A nanobody interface with a MarR family transcriptional regulator

A helical valine, just beyond a short loop, was the most distinctive residue of the site examined on a MarR family transcriptional regulator from Alphaproteobacteria. In the starting model, a methionine and a group of aromatic side chains from a nanobody (VHH) binder gathered around it. All structures and mutational effects described here were obtained by computation, and none was measured in the laboratory.

Target sequence: MLRTLSLEQVRGEMPDLTTRQAAILLTIYLEPPPHTVRGLAAKLNVTKPVITRALDTMGALGLVSRHRDEKDRRNVLIKRTVTGALYVEKLGDLMIAKARELPL

Starting nanobody sequence: QVQLVESGGGLVQAGGSLRLSCAASGFTFSSDMMAWFRRAPGKEREFVAYIDWDEGYTEYTDSVKGRFTISRDHAKNTVSLQMNSLRPEDTAVYYCAKPGASRGRVKIYWGQGTRVTVSA

Predicted structure:
């Protein structure tokens, strides 16, 4: 599974993400909102700058977006995007396809 | 189970308008976003527009900005795409799409599509 995912990244079929970036992305897409920098840092036991740097990279790729909370403008909400949902779906499909190729 | 049903497609002359609608049911995950995609004859499906269900944030592909407007109606549980200043290049089958989660993974749920034909 990991080799197949790495090959897809080399071939340019999926954006390159580090393991840390992928873990943060999957947390955003699989766990209930709301998502914030503070919340993600606490959940994943990393510092806020680690989360912010990952979000900068993934935001530039269109995989997430950041919006001020209209109810509390000091708060930044991390939102899912269509591109990010497609990326995560494709990642999951590749993992399932490789699992089905394994001997029972 | 998520069900998405599109309507509002048809034949229209260039410069005309159409309004597409997507009725949605069975939401469990990511009820906070809905999207429109389209597939032109002989081409791959492409992103058109997105709306955040709760906040109303929108995004559009560049070729439709200023001409198309995505909106939502919480009471009717629908998403609409108002398409103005239509061009022959907008001819496609338009699909409503919604991400959802099931058994630890993300899936994109698709409607059956509604055909839009723009004649020159």
């Amino acid at each position: 599974m990991l080799r197949t995912l790495s090959l897809e990244q080399v071939r340019g079929e999926m954006p390159d993400l580090t393991t840390r970036q992928a873990a943060i992305l999957l947390t955003i897409y699989l766990e209930p909102p709301p998502h914030t920098v503070r919340g993600l840092a606490a959940k994943l036991n990393v510092t806020k700058p680690v989360i912010t740097r990952a979000l900068d990279t993934m935001g530039a790729l269109g995989l997430v977006s950041r919006h001020r909370d209209e109810k509390d403008r000091r708060n930044v909400l991390i939102k899912r995007t269509v591109t990010g949902a497609l990326y995560v779906e494709k990642l999951g499909d590749l993992m399932i396809a490789k699992a089905r190729e394994l001997p029972l | 189970q998520v069900q998405l049903v599109e309507s509002g497609g048809g034949l229209v002359q260039a410069g005309g308008s159409l309004r597409l609608s997507c009725a949605a049911s069975g939401f469990t995950f990511s009820s906070d976003m809905m999207a429109w995609f389209r597939r032109a004859p002989g081409k791959e499906r492409e992103f058109v527009a997105y709306i955040d269900w709760d906040e109303g944030y929108t995004e559009y592909t560049d070729s439709v900005k200023g001409r198309f407007t995505i909106s939502r109606d919480h009471a009717k549980n629908t998403v609409s795409l108002q398409m103005n200043s239509l061009r022959p290049e907008d001819t496609a089958v338009y699909y409503c799409a919604k991400p959802g989660a099931s058994r630890g993974r993300v899936k994109i749920y698709w409607g059956q599509g509604t055909r839009v034909t723009v004649s020159a």

Residues were numbered sequentially along each chain, without an antibody numbering scheme. The valine, target Val82, was contacted by binder Met33 in CDR1, Phe37 and Phe47 in the framework, and Tyr50 in CDR2. To one side, CDR2 reached the target's strand residues His67 and Lys79. To the other, CDR3 followed the target's helical surface from Ala85 to Ile96. Each variant was compared with the parent sequence, meaning the best design obtained up to that point.

The first mutation was Ile108→Glu in CDR3. The isoleucine lay against target Ala85, Leu86 and Glu89, and its backbone formed a hydrogen bond to Glu89. This change was predicted to be severely damaging. The variant could not be placed reliably on the target, possibly because a carboxylate would have been both partly buried and repelled by Glu89.

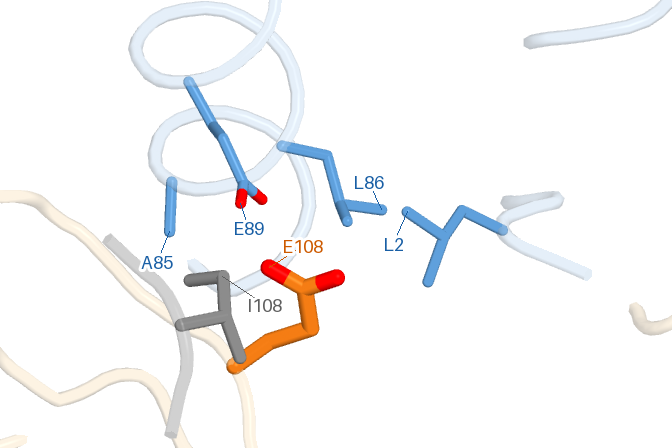
Ile108→Glu, with the old side chain in gray, the new one in orange, and target residues including Ala85, Leu86 and Glu89 in blue. These views use one predicted model apiece and draw its polar contacts as dashes; a bond that most other predictions lack is treated as absent in the text.

Arg105→Tyr replaced a CDR3 residue that formed a salt bridge with target Asp93 and rested on Ile96. The substitution was predicted to be damaging, and no dependable binding geometry emerged. Tyrosine could not preserve the charge pairing and apparently offered too little in exchange.

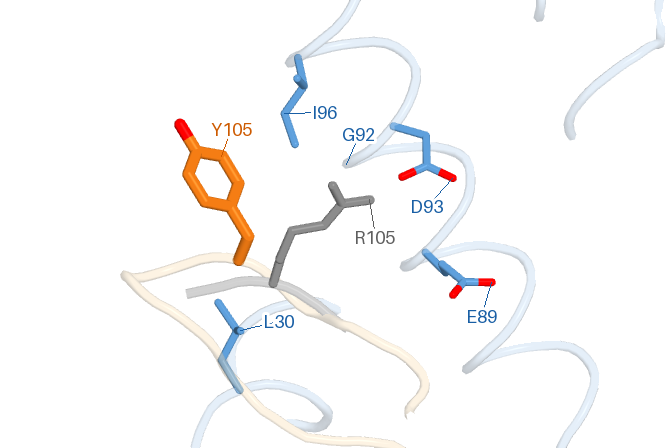
Arg105→Tyr beside target Gly92, Asp93 and Ile96.

In Arg105→Phe, the same arginine, with its contacts to target Asp93 and Ile96, gave way to a ring without a hydroxyl. This mutation was predicted to be tolerated, ranking about level with the parent sequence, which was retained. The ring lay on target Gly92, Met95 and Ile96, suggesting that nonpolar packing could compensate for the salt bridge. The hydroxyl of tyrosine may have been difficult to accommodate in such an arrangement.

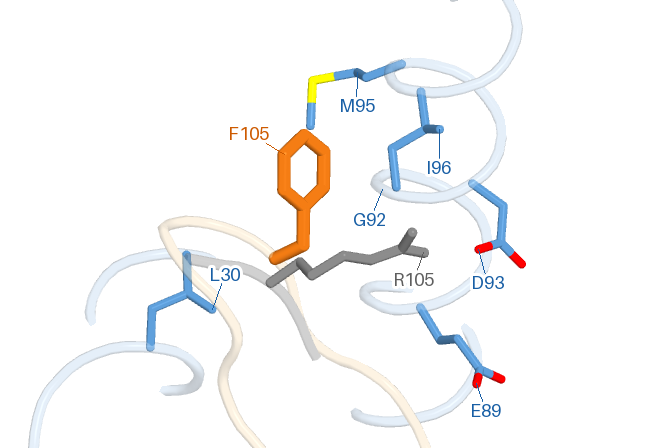
Arg105→Phe with target Gly92, Asp93, Met95 and Ile96.

Ile108→Leu altered the branching of the side chain that contacted target Ala85, Leu86 and Glu89. It was predicted to be tolerated but brought no gain and was not adopted. Leucine kept the backbone hydrogen bond to Glu89, although its packing was confined to Leu86. Hydrophobic character therefore seemed to matter more than the exact shape of isoleucine.

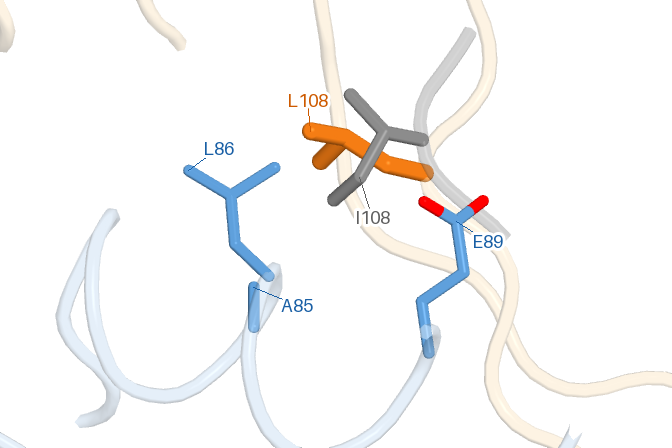
Ile108→Leu with target Ala85, Leu86 and Glu89.

The variant Asp32→Glu/Arg105→Lys conserved charge at both positions. Asp32 in CDR1 only grazed target Arg80, whereas Arg105 engaged Asp93 and Ile96. Together the mutations were predicted to be highly damaging. The model of the complex was too uncertain to show why, and neither mutation could be blamed individually, but conserving charge was evidently insufficient.

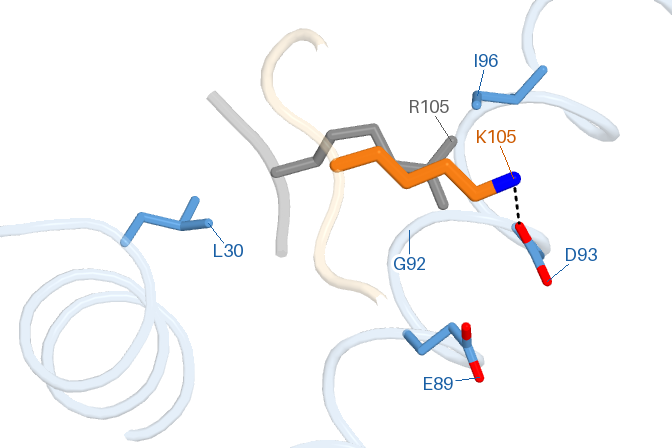
Arg105→Lys near target Glu89, Gly92, Asp93 and Ile96.

Arg105→His introduced an imidazole where the arginine had reached target Asp93 and Ile96. A damaging effect was predicted, with no well-defined placement of the binder. Being short, polar and mostly uncharged, histidine probably supplied neither the ion pair of arginine nor the nonpolar surface of phenylalanine.

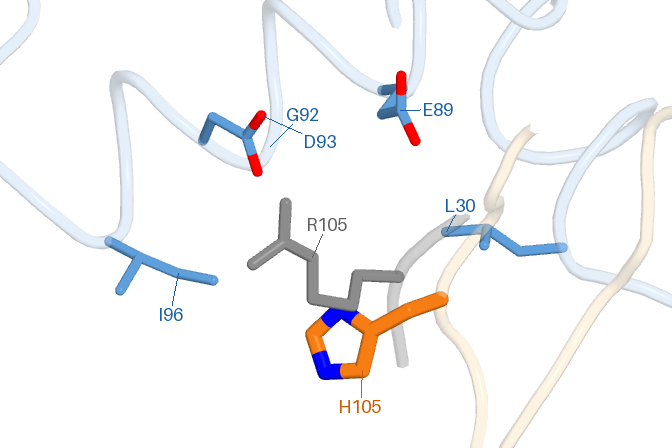
Arg105→His alongside target Gly92, Asp93 and Ile96.

Ser30→Thr/Met33→Asp/Asp52→Arg spanned CDR1 and CDR2. Ser30 had no persistent target contact, Met33 lay across target Arg80, Thr81 and Val82, and Asp52 formed a salt bridge with Lys79. The combination was predicted to be severely damaging and yielded no trustworthy complex. A charge beside Val82 and an arginine facing Lys79 were both plausible liabilities, although their contributions could not be separated.

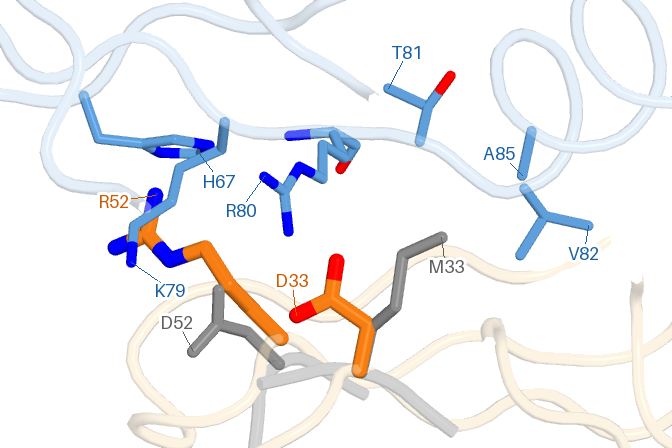
Met33→Asp/Asp52→Arg, with the variant superimposed on the earlier design's pose, near target Lys79, Arg80, Thr81 and Val82.

Asp32→Pro/Gly104→Arg changed peripheral residues in CDR1 and CDR3, which made only glancing contact with target Arg80 and Leu30, respectively. The pair was predicted to be strongly damaging, and the binder's position became uncertain. Such slight original contacts did not explain the result. Introducing proline or removing glycine restricts a backbone, so altered loop conformations were one possible cause.

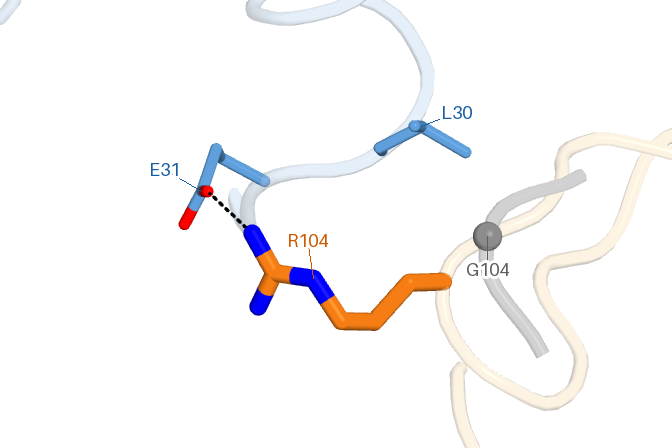
Gly104→Arg next to target Leu30 and Glu31.

In Tyr50→Leu/Pro99→Leu, leucines replaced the CDR2 tyrosine on target Val82 and the CDR3 proline on target Ala85. The variant was predicted to be tolerated, leaving the parent sequence in place. Each leucine kept its predecessor's partner, but the binder shifted. Hydrogen bonds formed from the backbone of binder Ser31 to target Arg80 and from binder Tyr57 to target His67, and binder Ala101 met target Leu30. Meanwhile, binder Asp52 lost its salt bridge to Lys79 and Ile108 its packing against Ala85. These gains and losses may have roughly cancelled.

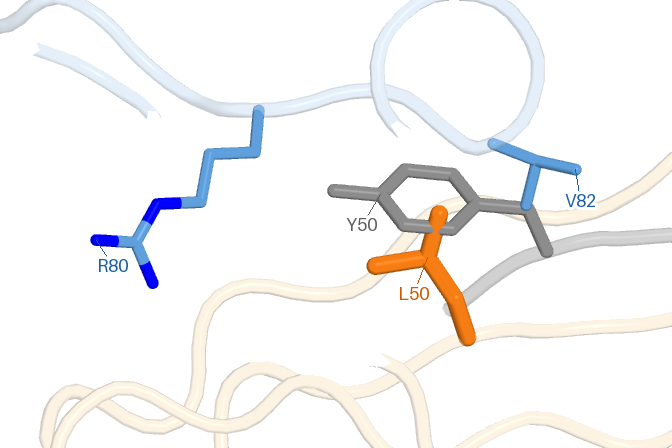
Tyr50→Leu with target Arg80 and Val82.

Ile108→Lys placed a positive charge at the position contacting target Ala85, Leu86 and Glu89. It was predicted to be damaging, and no reliable bound arrangement was found. The penalty was smaller than with glutamate, consistent with a largely nonpolar patch that disfavored either charge, but especially one matching that of Glu89.

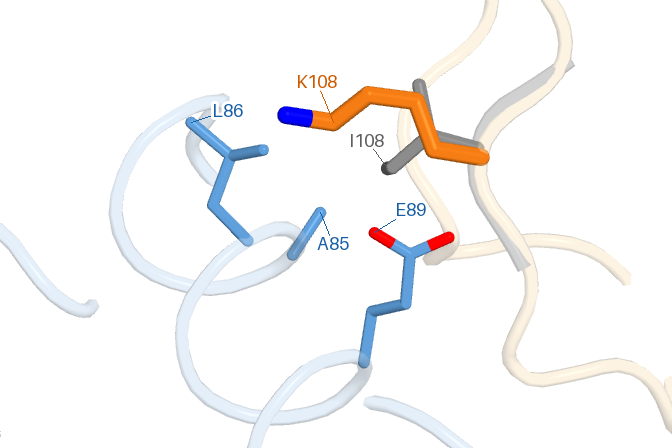
Ile108→Lys, with the variant superimposed on the earlier design's pose, beside target Ala85, Leu86 and Glu89.

Ala101→Lys/Ile108→Phe combined mutations within CDR3. Ala101 had no consistent partner, while Ile108 occupied the patch formed by target Ala85, Leu86 and Glu89. This variant was predicted to be highly advantageous and became the parent sequence. Lys101 donated a hydrogen bond to the backbone of target Leu30, and Phe108 preserved both the packing and the backbone hydrogen bond of isoleucine. The added polar anchor and fuller coverage of the helix by a larger nonpolar side chain could each have helped, but neither mutation was examined alone.

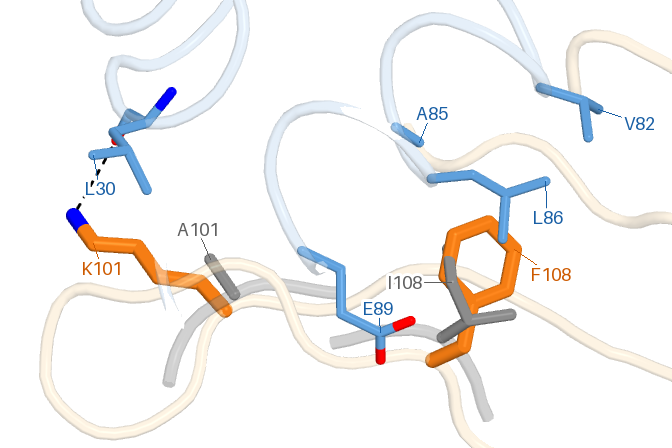
Ala101→Lys/Ile108→Phe with target Leu30, Val82, Ala85, Leu86 and Glu89.

On this background, Glu55→Asp shortened a CDR2 side chain that formed a salt bridge with target Lys79. The mutation was predicted to be tolerated, with no clear benefit, and was not carried forward. Aspartate maintained the bridge, presumably because the flexible lysine could reach an acid of either length.

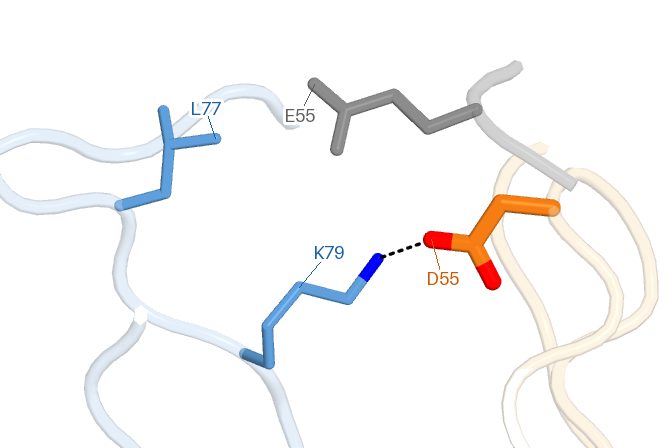
Glu55→Asp with target Leu77 and Lys79.

Asp52→Thr removed another CDR2 carboxylate paired with target Lys79. The prediction was again for a tolerated change, and the parent sequence was kept. Threonine made no lasting contact, but a salt bridge appeared between binder Asp32 and target Arg80. That interaction, together with the continued presence of binder Glu55 near Lys79, may have made Asp52 dispensable.

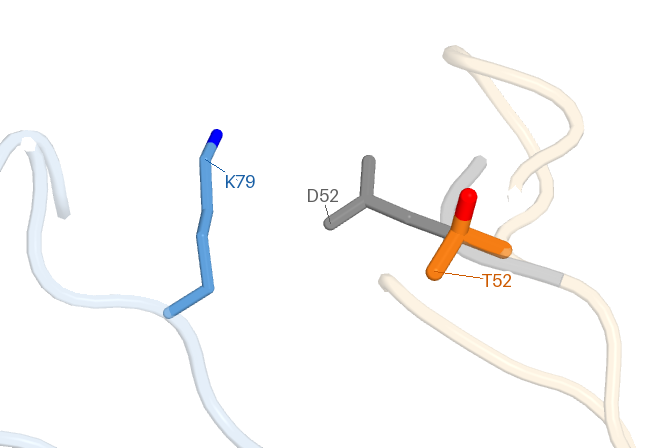
Asp52→Thr beside target Lys79.

Asp54→Glu lengthened a CDR2 residue that had no stable contact with the target. It was predicted to be advantageous and was incorporated into the parent sequence. Glutamate likewise lacked a steady partner, so the contacts did not account for the improvement.

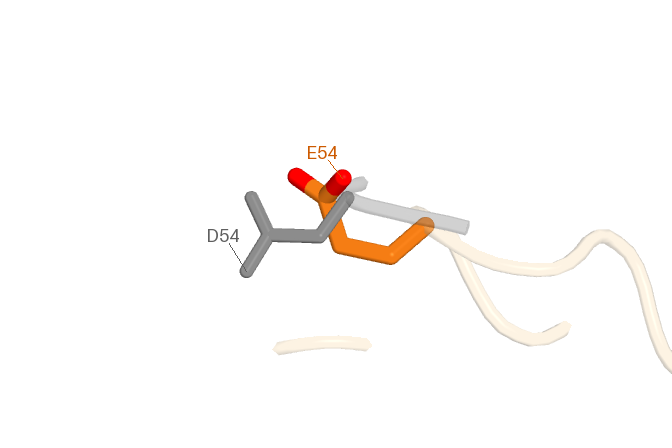
Asp54→Glu, with no target residue near enough to be drawn.

Tyr50→Arg/Glu55→Lys introduced positive charges into CDR2, where the tyrosine packed against target Val82 and the glutamate paired with target Lys79. The variant was predicted to be damaging. Arg50 still touched Val82 and Lys55 lay against Lys79, but the salt bridge from position 55 was gone. Repulsion between the lysines, a charged group beside the valine, or both could have been responsible.

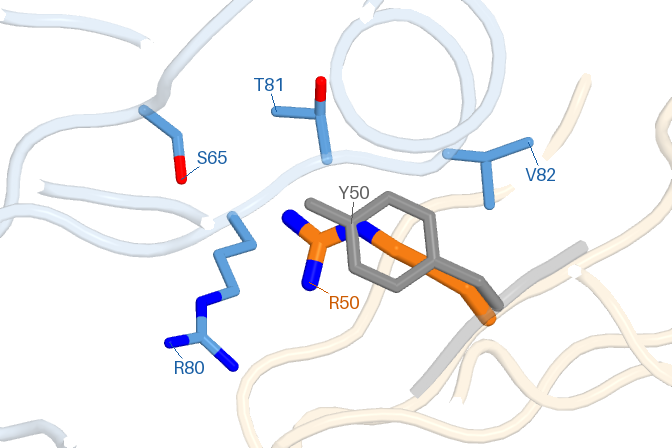
Tyr50→Arg with target Ser65, Arg80, Thr81 and Val82.

Met33→Thr/Pro99→Trp shortened the CDR1 side chain spanning target Arg80, Thr81 and Val82 and enlarged the CDR3 residue on target Ala85. A severely damaging effect was predicted. Thr33 no longer held the target, and binder Asp52 lost its bridge to Lys79, although Trp99 packed against Val82 and Ala85 and binder Tyr57 gained a hydrogen bond to His67. The loss of methionine packing was a plausible cause, in keeping with the earlier variant containing Met33→Asp, but crowding by tryptophan could not be excluded.

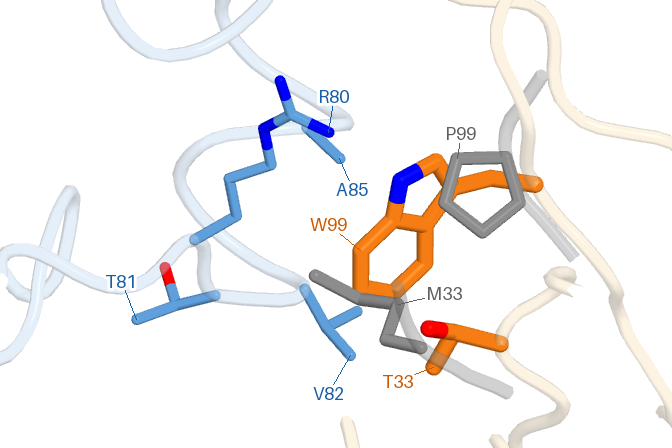
Met33→Thr/Pro99→Trp with target Arg80, Thr81, Val82 and Ala85.

Asp32→Leu/Pro99→Ala/Gly100→Val placed aliphatic residues in CDR1 and CDR3. Asp32 had brushed target Arg80, Pro99 had rested on target Ala85, and Gly100 had no regular contact. The combination was predicted to be advantageous and replaced the parent sequence. Leu32 packed against Arg80, whereas neither Ala99 nor Val100 steadily engaged the target. The binder shifted so that its Met33 exchanged Arg80 for Ala85, its Tyr50 formed a hydrogen bond to the Arg80 backbone, and its Glu55 reached target Pro33. The salt bridge from binder Asp52 to Lys79 was lost. The benefit may have arisen from this overall reseating and could not be assigned to any single mutation.

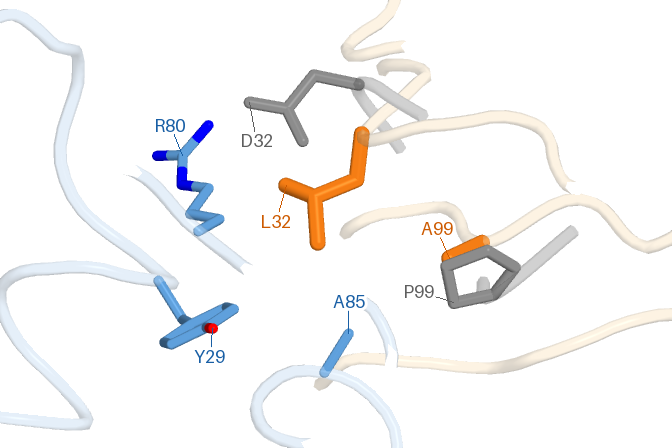
Asp32→Leu/Pro99→Ala, with the old binder superimposed on the new pose, near target Tyr29, Arg80 and Ala85.

Tyr57→Pro/Lys107→Asn affected CDR2 and CDR3. Tyr57 formed a hydrogen bond to target His67 and packed against His67 and Lys79, while Lys107 only skimmed target Glu89. These mutations were predicted to be damaging. Pro57 retained just a marginal contact with Lys79, Asn107 remained at the fringe of Glu89, and binder Val106 lost its packing against Glu89. Removal of the tyrosine ring and hydroxyl seemed the likelier cause, although the mutations were not separated.

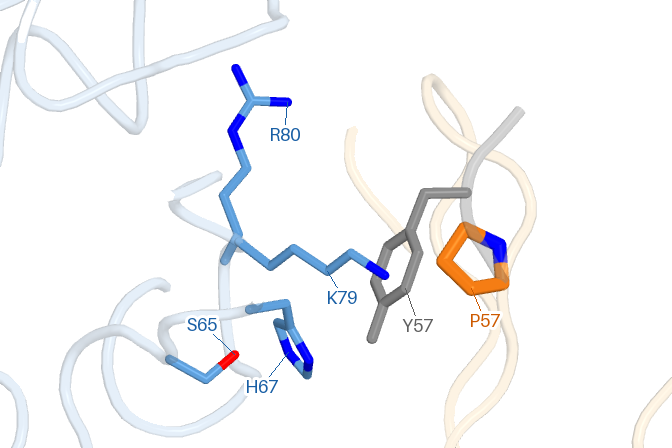
Tyr57→Pro with target Ser65, His67, Lys79 and Arg80.

The best design overall thus carried Asp32→Leu/Asp54→Glu/Pro99→Ala/Gly100→Val/Ala101→Lys/Ile108→Phe. It ranked far above the starting nanobody in the predictions, and its interface was modelled with confidence.

Final nanobody sequence: QVQLVESGGGLVQAGGSLRLSCAASGFTFSSLMMAWFRRAPGKEREFVAYIDWEEGYTEYTDSVKGRFTISRDHAKNTVSLQMNSLRPEDTAVYYCAKAVKSRGRVKFYWGQGTRVTVSA

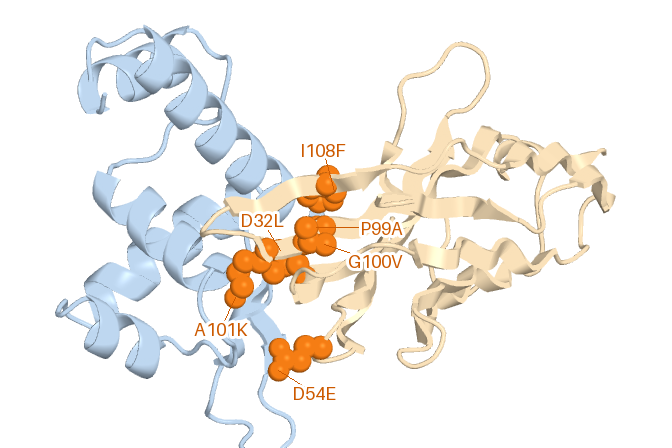
The whole final complex, with the target in pale blue, the binder in pale orange, and side chains that differ from the start as orange spheres.

Taken together, the predictions favored a hydrophobic center over target Val82, Ala85 and Leu86, supplied by binder Met33, Phe37, Phe47, Tyr50 and Phe108. Position 108 called for a nonpolar side chain, with phenylalanine present in the best design, and its backbone hydrogen bond to target Glu89 persisted with isoleucine, leucine and phenylalanine alike. Further along the helix, binder Val106 provided packing, and position 105 accepted either arginine paired with target Asp93 or phenylalanine lying on Met95 and Ile96.

Around this center, the favored binder presented an acid of either length at position 55 to target Lys79, a tyrosine at 57 to His67, a glutamate at 59 to Ser65, and a lysine at 101 to the Leu30 backbone. Leucine at 32, against target Arg80, was favored in combination with Ala99 and Val100, and glutamate at 54 was favored without a steady contact. The predictions argued against a charge at binder position 108 and against tyrosine or histidine at 105. Less certainly, because the evidence came from combined mutations, they also disfavored short polar replacements for Met33, positive charges in CDR2 near target Lys79 and Val82, proline at 32 or 57, and arginine in place of Gly104.